The starting design is an antibody Fv set against a mostly helical patch of V-type ATP synthase subunit F from Thermoproteota. All structures here are predictions, and each effect comes from comparing modelled interfaces rather than from measurement.

Target sequence: MPASGSQYNTIFKSIWLRGLSRDHSLSEKRIAVIADEYVATAFKIIGVESYVVKNAGEAALKLRELLKREDIGIIFVASEFFDSKEVEDIVKLAKREKPEILVSKLPTPRNPGKPIDMRKKLLQALGIG

Starting design: VH: QVQLLESGAVLARPGTSVKISCKASGFNITNRSMHWVKQRPGQGLEWIGGNVNPNGKTMYDPKFQGRVTITADTSTSTVFMELSSLRSEDTAVYYCARLLMGDFDYWGQGTLVTVSS VL: DIQMTQSPSSLSASVGDRVTITCKASQDIGNYLSWYQQKPEKAPKSLIYYADSLSDGVPSRFSGSGSGTDYTLTISSLQPEDFATYYCLQLYSYPYTFGGGTKVEIK

Predicted complex (target, then binder):
Amino acid sequence: MPASGSQYNTIFKSIWLRGLSRDHSLSEKRIAVIADEYVATAFKIIGVESYVVKNAGEAALKLRELLKREDIGIIFVASEFFDSKEVEDIVKLAKREKPEILVSKLPTPRNPGKPIDMRKKLLQALGIG
Amino acid sequence: QVQLLESGAVLARPGTSVKISCKASGFNITNRSMHWVKQRPGQGLEWIGGNVNPNGKTMYDPKFQGRVTITADTSTSTVFMELSSLRSEDTAVYYCARLLMGDFDYWGQGTLVTVSS
Amino acid sequence: DIQMTQSPSSLSASVGDRVTITCKASQDIGNYLSWYQQKPEKAPKSLIYYADSLSDGVPSRFSGSGSGTDYTLTISSLQPEDFATYYCLQLYSYPYTFGGGTKVEIK
Repeated sequence: MPASGSQYNTIFKSIWLRGLSRDHSLSEKRIAVIADEYVATAFKIIGVESYVVKNAGEAALKLRELLKREDIGIIFVASEFFDSKEVEDIVKLAKREKPEILVSKLPTPRNPGKPIDMRKKLLQALGIG
Repeated sequence: QVQLLESGAVLARPGTSVKISCKASGFNITNRSMHWVKQRPGQGLEWIGGNVNPNGKTMYDPKFQGRVTITADTSTSTVFMELSSLRSEDTAVYYCARLLMGDFDYWGQGTLVTVSS
Repeated sequence: DIQMTQSPSSLSASVGDRVTITCKASQDIGNYLSWYQQKPEKAPKSLIYYADSLSDGVPSRFSGSGSGTDYTLTISSLQPEDFATYYCLQLYSYPYTFGGGTKVEIK
């Protein structure tokens, strides 16, 4: 590890390791990302299970598929798809049928205003610093 | 690796009761909706009842009025169906199934209950 | 109670045929419609849920369509392993009700 690392490097690795969950524990839960090609690829590079979708309909189909898995604890959906009727309906159903899972909006470059710090956004979504 | 394993076949006399079980692995039954489905020999599928996920409330088809009780034991990850006042028309295979996201996605192998005098 | 009228009750087809099975609900069920395949002496297997969503591991030759009261299961090119009985199920309101089934037999 570079000597210039911040105190967040250790926290960030812990969060990412949780997202890369192992086969050995049913209590370990994975993180999944649904986004356009740009954002999903960025998350794949850092080892997060990620799915490329082109529109809200594809996002809704993928979200429904992921919600049937028992090894996922958090699903992030890129904001441009999350705000759609199709995804909103599935999120409502998920709150009723899988209240233990978190389905959350992921701010993305296609919703501009600020550069995305993906590490910081993941930490915020998990309730860490 | 979700699995549903049902108890073995039962031979019962009319007027008695039977209690069959469905052991779940790969998920927490208290957080899921578990249902029972009947199939008489050579006939179609008929919904009996199930718990309403996640609050644990149980709903039954009125046709089984007062004769069916569905319960669960979370310490053993097992769901039960008890059917009382058995009749010949209760001879059937009984399936347990998990309902999730609008889908009966996993089914037990079925339990044959035979009611004969 | 919502009645599910499934047609046909049986059909004969050859390998490679396009097969279409329909279910009609006695009222609008809001796409809360699923399809199941059952082979003799086996448990039912999920094929389609929410009218058109393919269940995990189900071949792409299976598809679902429809809305409101009218729903269709299509097998685009029938395979030898597809000879079975098919059931629709409404999950809109209690009591949940199955269609009467469609037996698909080899011609």

Numbering runs sequentially along each chain, not by an antibody scheme. In CDR-H3, heavy-chain Met101 lies against target Leu67, Lys68, Leu93 and Glu97, and its backbone hydrogen-bonds to Glu97. Heavy-chain Asp103 and Asp105 form salt bridges with target Lys68, while heavy-chain Arg32 and Arg98 pair with target Glu70, and Arg32 also with target Glu100. Light-chain Tyr49 and Tyr50 rest on target Arg64. This design is the current lead until a step improves on it.

The first step combines heavy-chain Met101→Arg with light-chain Tyr49→Gln + Ser53→Trp and is computed to be unfavorable. The variant has no reliable pose. Arginine brings a charge to where methionine touched the target's leucines, glutamine gives up the ring lying on target Arg64 and Lys68, and tryptophan adds bulk where serine only grazed the target. Any of these could be responsible.

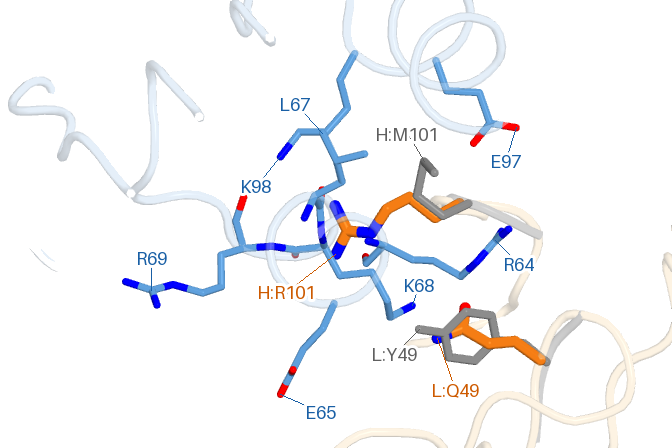
Heavy-chain Met101→Arg and light-chain Tyr49→Gln laid onto the earlier pose near target Arg64, Leu67, Lys68 and Glu97, with old side chains gray, new ones orange and target residues blue. Throughout, dashed lines are the polar contacts of just the one model drawn; the text follows the consensus of the predictions, so the two can differ.

Light-chain Tyr49→Arg, on its own, is also computed to be unfavorable. This framework tyrosine lies along target Arg64 and Lys68, and with arginine there the complex cannot be placed with confidence. A flat, neutral ring probably suits those long basic side chains better than another positive charge does.

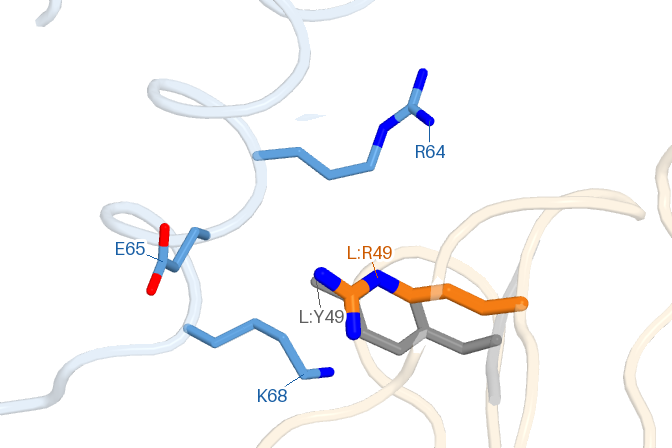
Light-chain Tyr49→Arg with target Arg64, Glu65 and Lys68.

For heavy-chain Arg98→Glu + light-chain Tyr50→Glu, the computed effect is unfavorable, and the pose is again uncertain. The first replacement puts an acid where a salt bridge to target Glu70 was, which should repel. The second could in principle pair with target Arg64, but removes the ring that lay against it. Their separate effects are unknown.

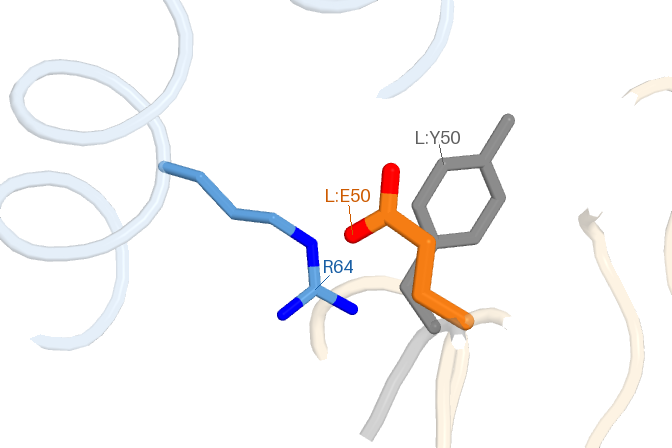
Light-chain Tyr50→Glu with target Arg64.

Heavy-chain Asn53→Arg, in CDR-H2, is computed to be neutral. Asparagine hydrogen-bonds to the backbone of target Glu97, whereas arginine finds no lasting partner. That bond appears dispensable, and the starting design stays in the lead.

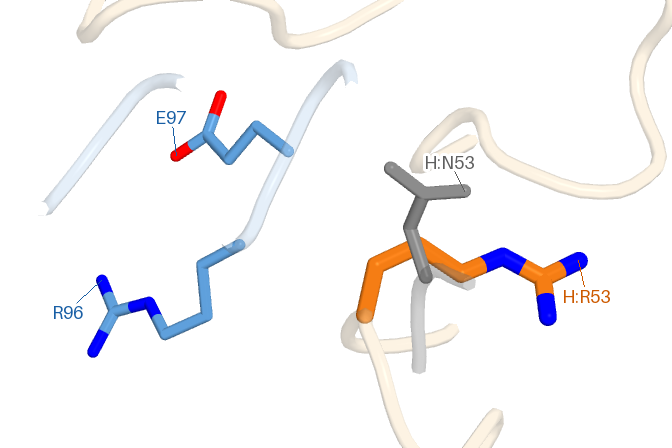
Heavy-chain Asn53→Arg with target Arg96 and Glu97.

The step heavy-chain Met101→Phe makes little computed difference and is not kept. The ring retains target Leu67 and Leu93, along with the backbone bond to Glu97, and trades target Lys68 for Ala94 and Lys98. Next door, heavy-chain Leu100 gains a backbone bond to target Lys68 but leaves Lys98. The gains and losses seem to cancel.

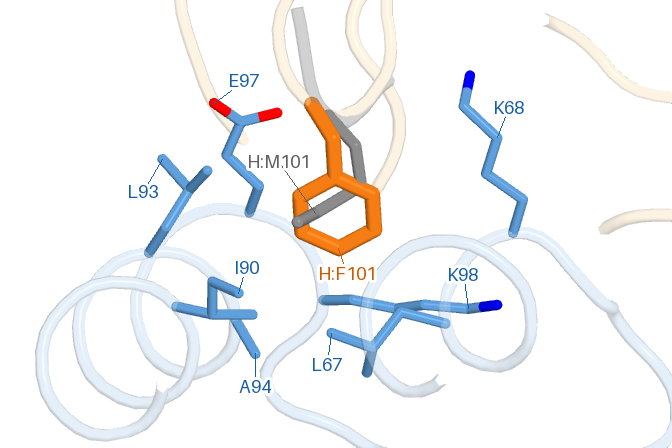
Heavy-chain Met101→Phe with target Leu67, Leu93, Ala94, Glu97 and Lys98.

At the same position, heavy-chain Met101→Asn is computed to be unfavorable, and no dependable pose emerges. A short, polar amide is a poor substitute for methionine against target Leu67 and Leu93. Together with the tolerated phenylalanine, this suggests that the site needs a nonpolar side chain.

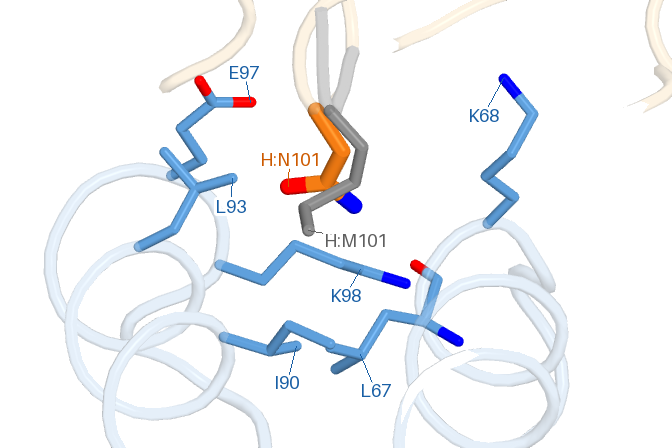
Heavy-chain Met101→Asn laid onto the earlier pose, with target Leu67, Lys68, Leu93 and Glu97.

In CDR-H1, heavy-chain Asn31→Leu is computed to be strongly favorable. Asparagine only brushes target Glu97, while leucine lies against target Glu100, presumably along its nonpolar stem. Contacts also form farther away: heavy-chain Met101 reaches target Ala94, light-chain Tyr32 meets target Leu93, and light-chain Tyr50 meets target Ile90. Light-chain Asp56 no longer sits close to the like-charged target Glu65. One replacement at the edge thus seems to seat the whole Fv better, and this variant becomes the current lead.

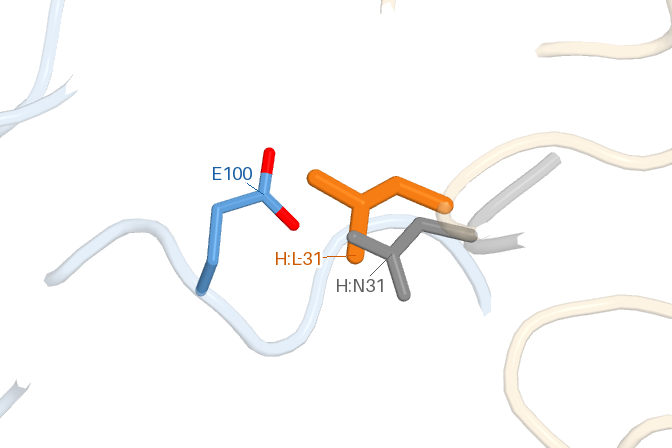
Heavy-chain Asn31→Leu with target Glu100.

The combination of heavy-chain Asn53→Pro + Lys57→Glu + Met101→Ile is computed to be favorable by a wide margin. Isoleucine keeps methionine's contacts and adds target Arg64. Proline just grazes target Arg96, where asparagine had no steady contact in the lead, and position 57 stays clear of the target before and after. Heavy-chain Leu99 now touches target Glu97, heavy-chain Leu100 bonds through its backbone to target Lys68, and light-chain Tyr50 extends to target Leu93. A branched, less flexible side chain at 101 may help CDR-H3 settle, but no replacement can be credited alone. All three are carried forward.

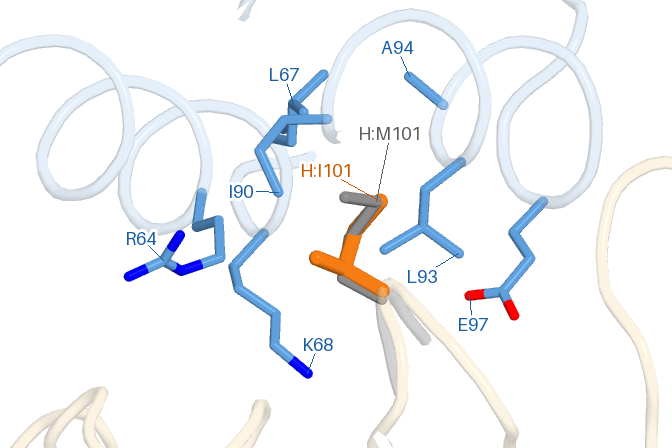
Heavy-chain Met101→Ile with target Arg64, Leu67, Lys68, Leu93, Ala94 and Glu97.

Heavy-chain Arg32→Lys + Asp105→Ser with light-chain Asp52→Trp is computed to be about neutral. Lysine loses arginine's salt bridges to target Glu70 and Glu100, but also its closeness to the like-charged target Lys98. Serine holds target Lys68 by a hydrogen bond instead of a salt bridge, and tryptophan gives up a salt bridge with target Arg64 to lie on target Lys85. The pose shifts, heavy-chain Leu31 leaves target Glu100, and heavy-chain Asp103 takes over the pairing with target Arg64. Such rearrangement may offset the losses. The lead is unchanged.

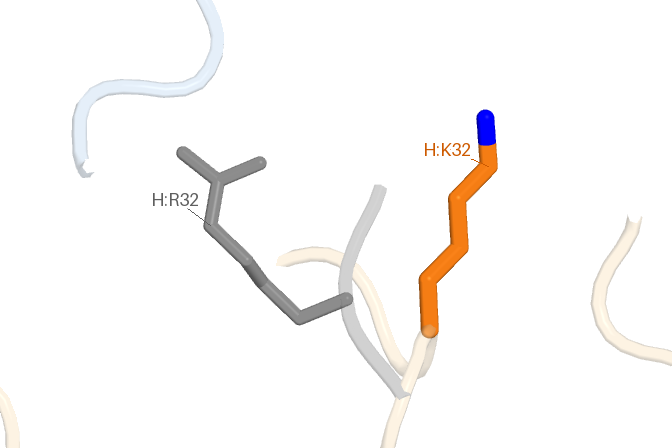
Heavy-chain Arg32→Lys with the old binder laid onto the new pose and no target residue near enough to draw.

With heavy-chain Thr30→Ser, the computed outcome is essentially unchanged. Neither side chain holds a contact with the target, so the missing methyl group probably matters little. The lead keeps threonine.

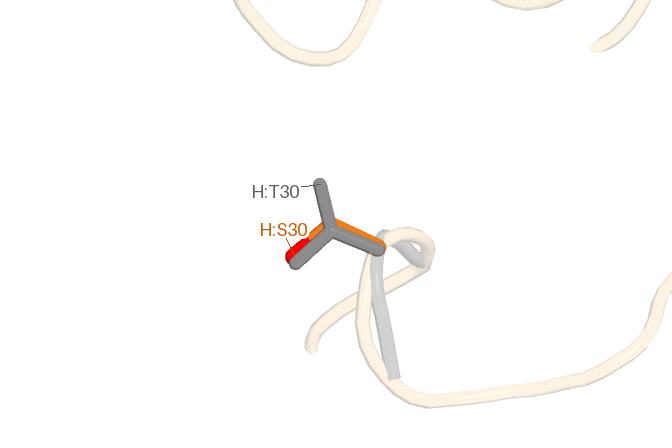
Heavy-chain Thr30→Ser, with no target residue in drawing range.

Light-chain Tyr50→Phe + Asp52→Pro, both in CDR-L2, is computed to be strongly unfavorable. Phenylalanine still touches target Arg64 and Ile90 but loses Leu93, and proline forfeits the salt bridge to Arg64. CDR-H3 suffers too, as heavy-chain Leu99 leaves target Glu97 and heavy-chain Ile101 leaves target Lys68. The same salt bridge was lost without net cost in the step with light-chain Trp52, although another acid stood in there. The missing hydroxyl or a loop strained by proline may therefore contribute.

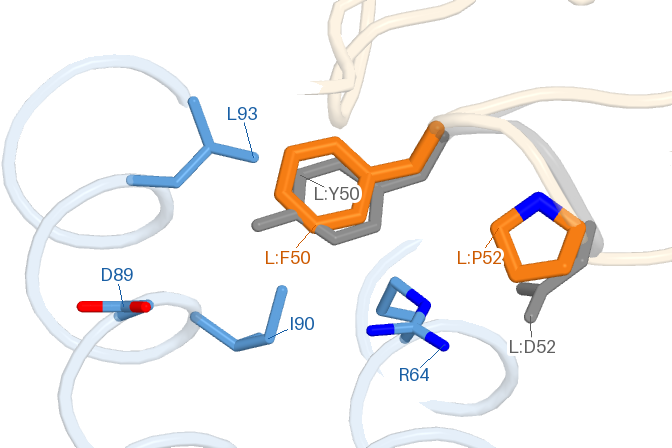
Light-chain Tyr50→Phe + Asp52→Pro with target Arg64, Asp89, Ile90 and Leu93.

A neutral result is computed for heavy-chain Leu100→Met + light-chain Tyr49→Phe. Methionine still lies on target Lys68 and Lys98, though without the backbone bond to Lys68. In a shifted pose, phenylalanine keeps target Arg64 and exchanges Lys68 for Ile90 and Leu93. Heavy-chain Asn28 takes up target Glu70 as heavy-chain Phe27 and Arg32 release it, and heavy-chain Leu31 loses target Glu100. These conservative replacements appear to redistribute contacts without improving them, and neither is kept.

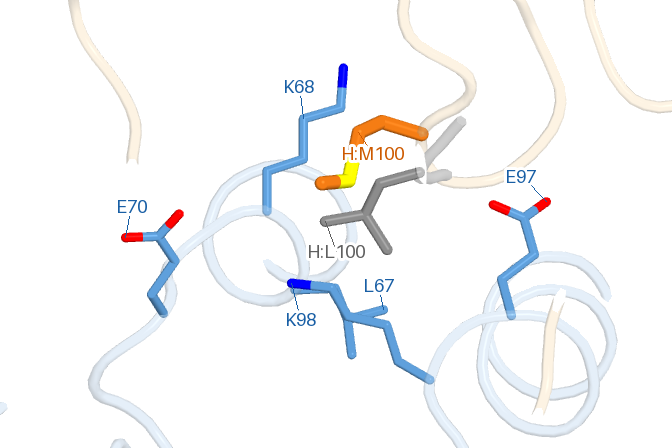
Heavy-chain Leu100→Met with target Lys68, Glu70, Glu97 and Lys98.

The pair heavy-chain Pro53→Val + light-chain Ser53→Ala is computed to be unfavorable. Valine loses proline's faint touch on target Arg96. Alanine lacks the hydroxyl that hydrogen-bonds to target Arg64 in the lead, and only skims Arg64 and Leu61. A new bond from light-chain Tyr49 to the backbone of target Arg64 evidently does not compensate. The cost could lie in the lost hydroxyl, a more flexible CDR-H2, or both.

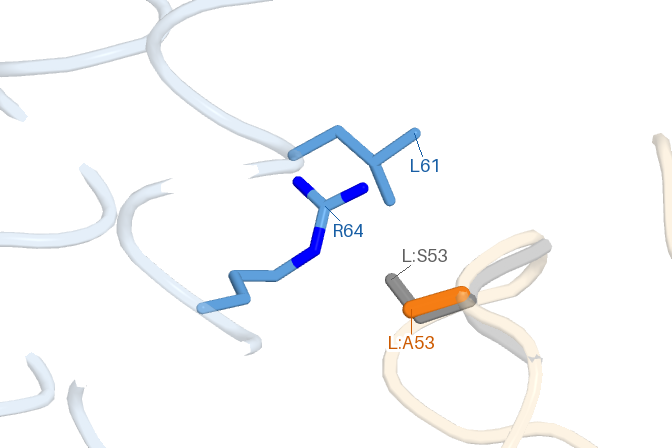
Light-chain Ser53→Ala with target Leu61 and Arg64.

Heavy-chain Ile101→Phe is computed to be strongly unfavorable. Isoleucine nestles among target Arg64, Leu67, Lys68, Leu93 and Ala94, whereas the phenylalanine variant yields no trustworthy pose. Phenylalanine matched methionine in the starting design, but it now faces a much better lead, whose closer fit may leave no room for a ring. A tolerated replacement need not stay tolerated as its surroundings change.

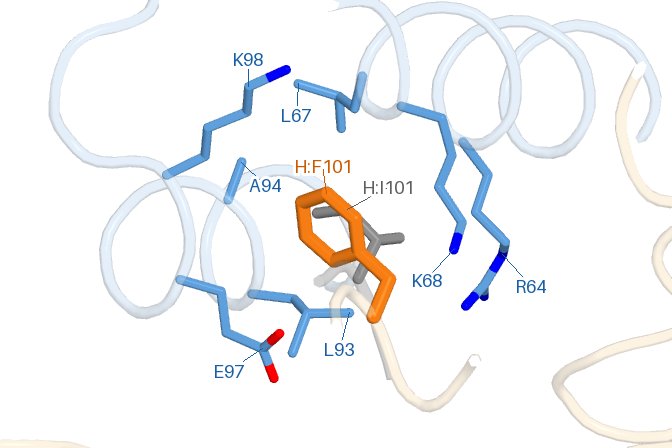
Heavy-chain Ile101→Phe with target Arg64, Leu67, Lys68, Leu93, Ala94 and Glu97.

Heavy-chain Thr58→Ile + Gly102→Ala is computed to be favorable. Position 58 has no steady target contact in either form, and alanine keeps glycine's backbone bond to target Glu97. The gains appear in CDR-H2, where heavy-chain Pro53 now meets target Glu97 and heavy-chain Pro54 meets target Arg96, while light-chain Tyr49 loses target Arg64. Alanine may stiffen CDR-H3, or isoleucine may adjust CDR-H2, but the contacts do not settle which matters. Both are kept.

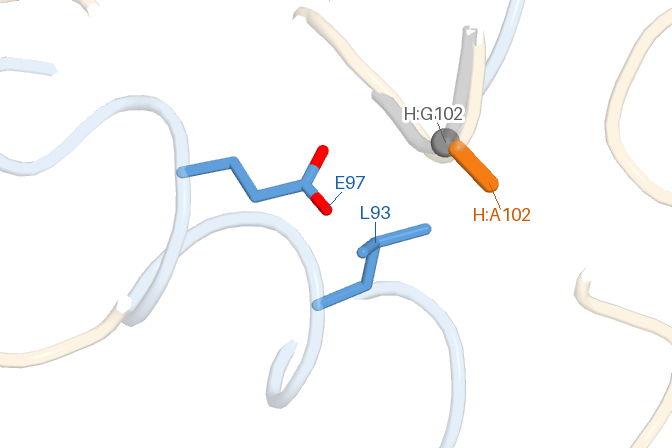
Heavy-chain Gly102→Ala with the old binder laid onto the new pose, beside target Leu93 and Glu97.

This variant is the best overall, with a confidently modelled interface that is computed to be far more favorable than the starting one. It carries heavy-chain Asn31→Leu + Asn53→Pro + Lys57→Glu + Thr58→Ile + Met101→Ile + Gly102→Ala, and its light chain is unchanged.

Final design: VH: QVQLLESGAVLARPGTSVKISCKASGFNITLRSMHWVKQRPGQGLEWIGGNVPPNGEIMYDPKFQGRVTITADTSTSTVFMELSSLRSEDTAVYYCARLLIADFDYWGQGTLVTVSS VL: DIQMTQSPSSLSASVGDRVTITCKASQDIGNYLSWYQQKPEKAPKSLIYYADSLSDGVPSRFSGSGSGTDYTLTISSLQPEDFATYYCLQLYSYPYTFGGGTKVEIK

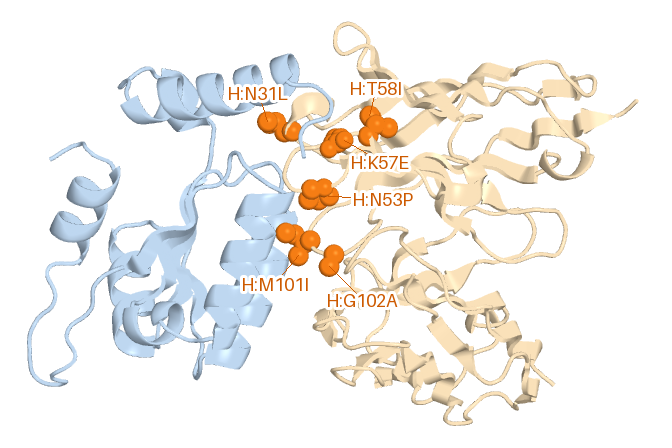
The whole final complex, with the target pale blue, the binder pale orange and side chains that differ from the start as orange spheres.

For this target, the predictions favor a compact nonpolar side chain such as isoleucine at heavy-chain 101, against target Leu67 and Leu93, with the backbone of heavy-chain 100 to 102 bonding to target Lys68 and Glu97. Leucine at heavy-chain 31, beside target Glu100, is the clearest single gain, while heavy-chain Pro53 and Ala102 are supported only in combination with other replacements. The favored design surrounds this core with complementary charge: heavy-chain Arg32 and Arg98 at target Glu70, heavy-chain Asp103 and Asp105 at target Lys68, and light-chain Asp52 at target Arg64, though some of these pairs can be rearranged. It also keeps rings at light-chain 49 and 50 and a serine hydroxyl at light-chain 53 along the target's basic and nonpolar side chains.

The predictions disfavor a polar residue at heavy-chain 101, a large ring there once the fit has tightened, and a positive charge at light-chain 49. With less certainty, because they were tried only in combination, they also disfavor acids at heavy-chain 98 and light-chain 50, proline at light-chain 52, and removing the hydroxyls of light-chain Tyr50 and Ser53.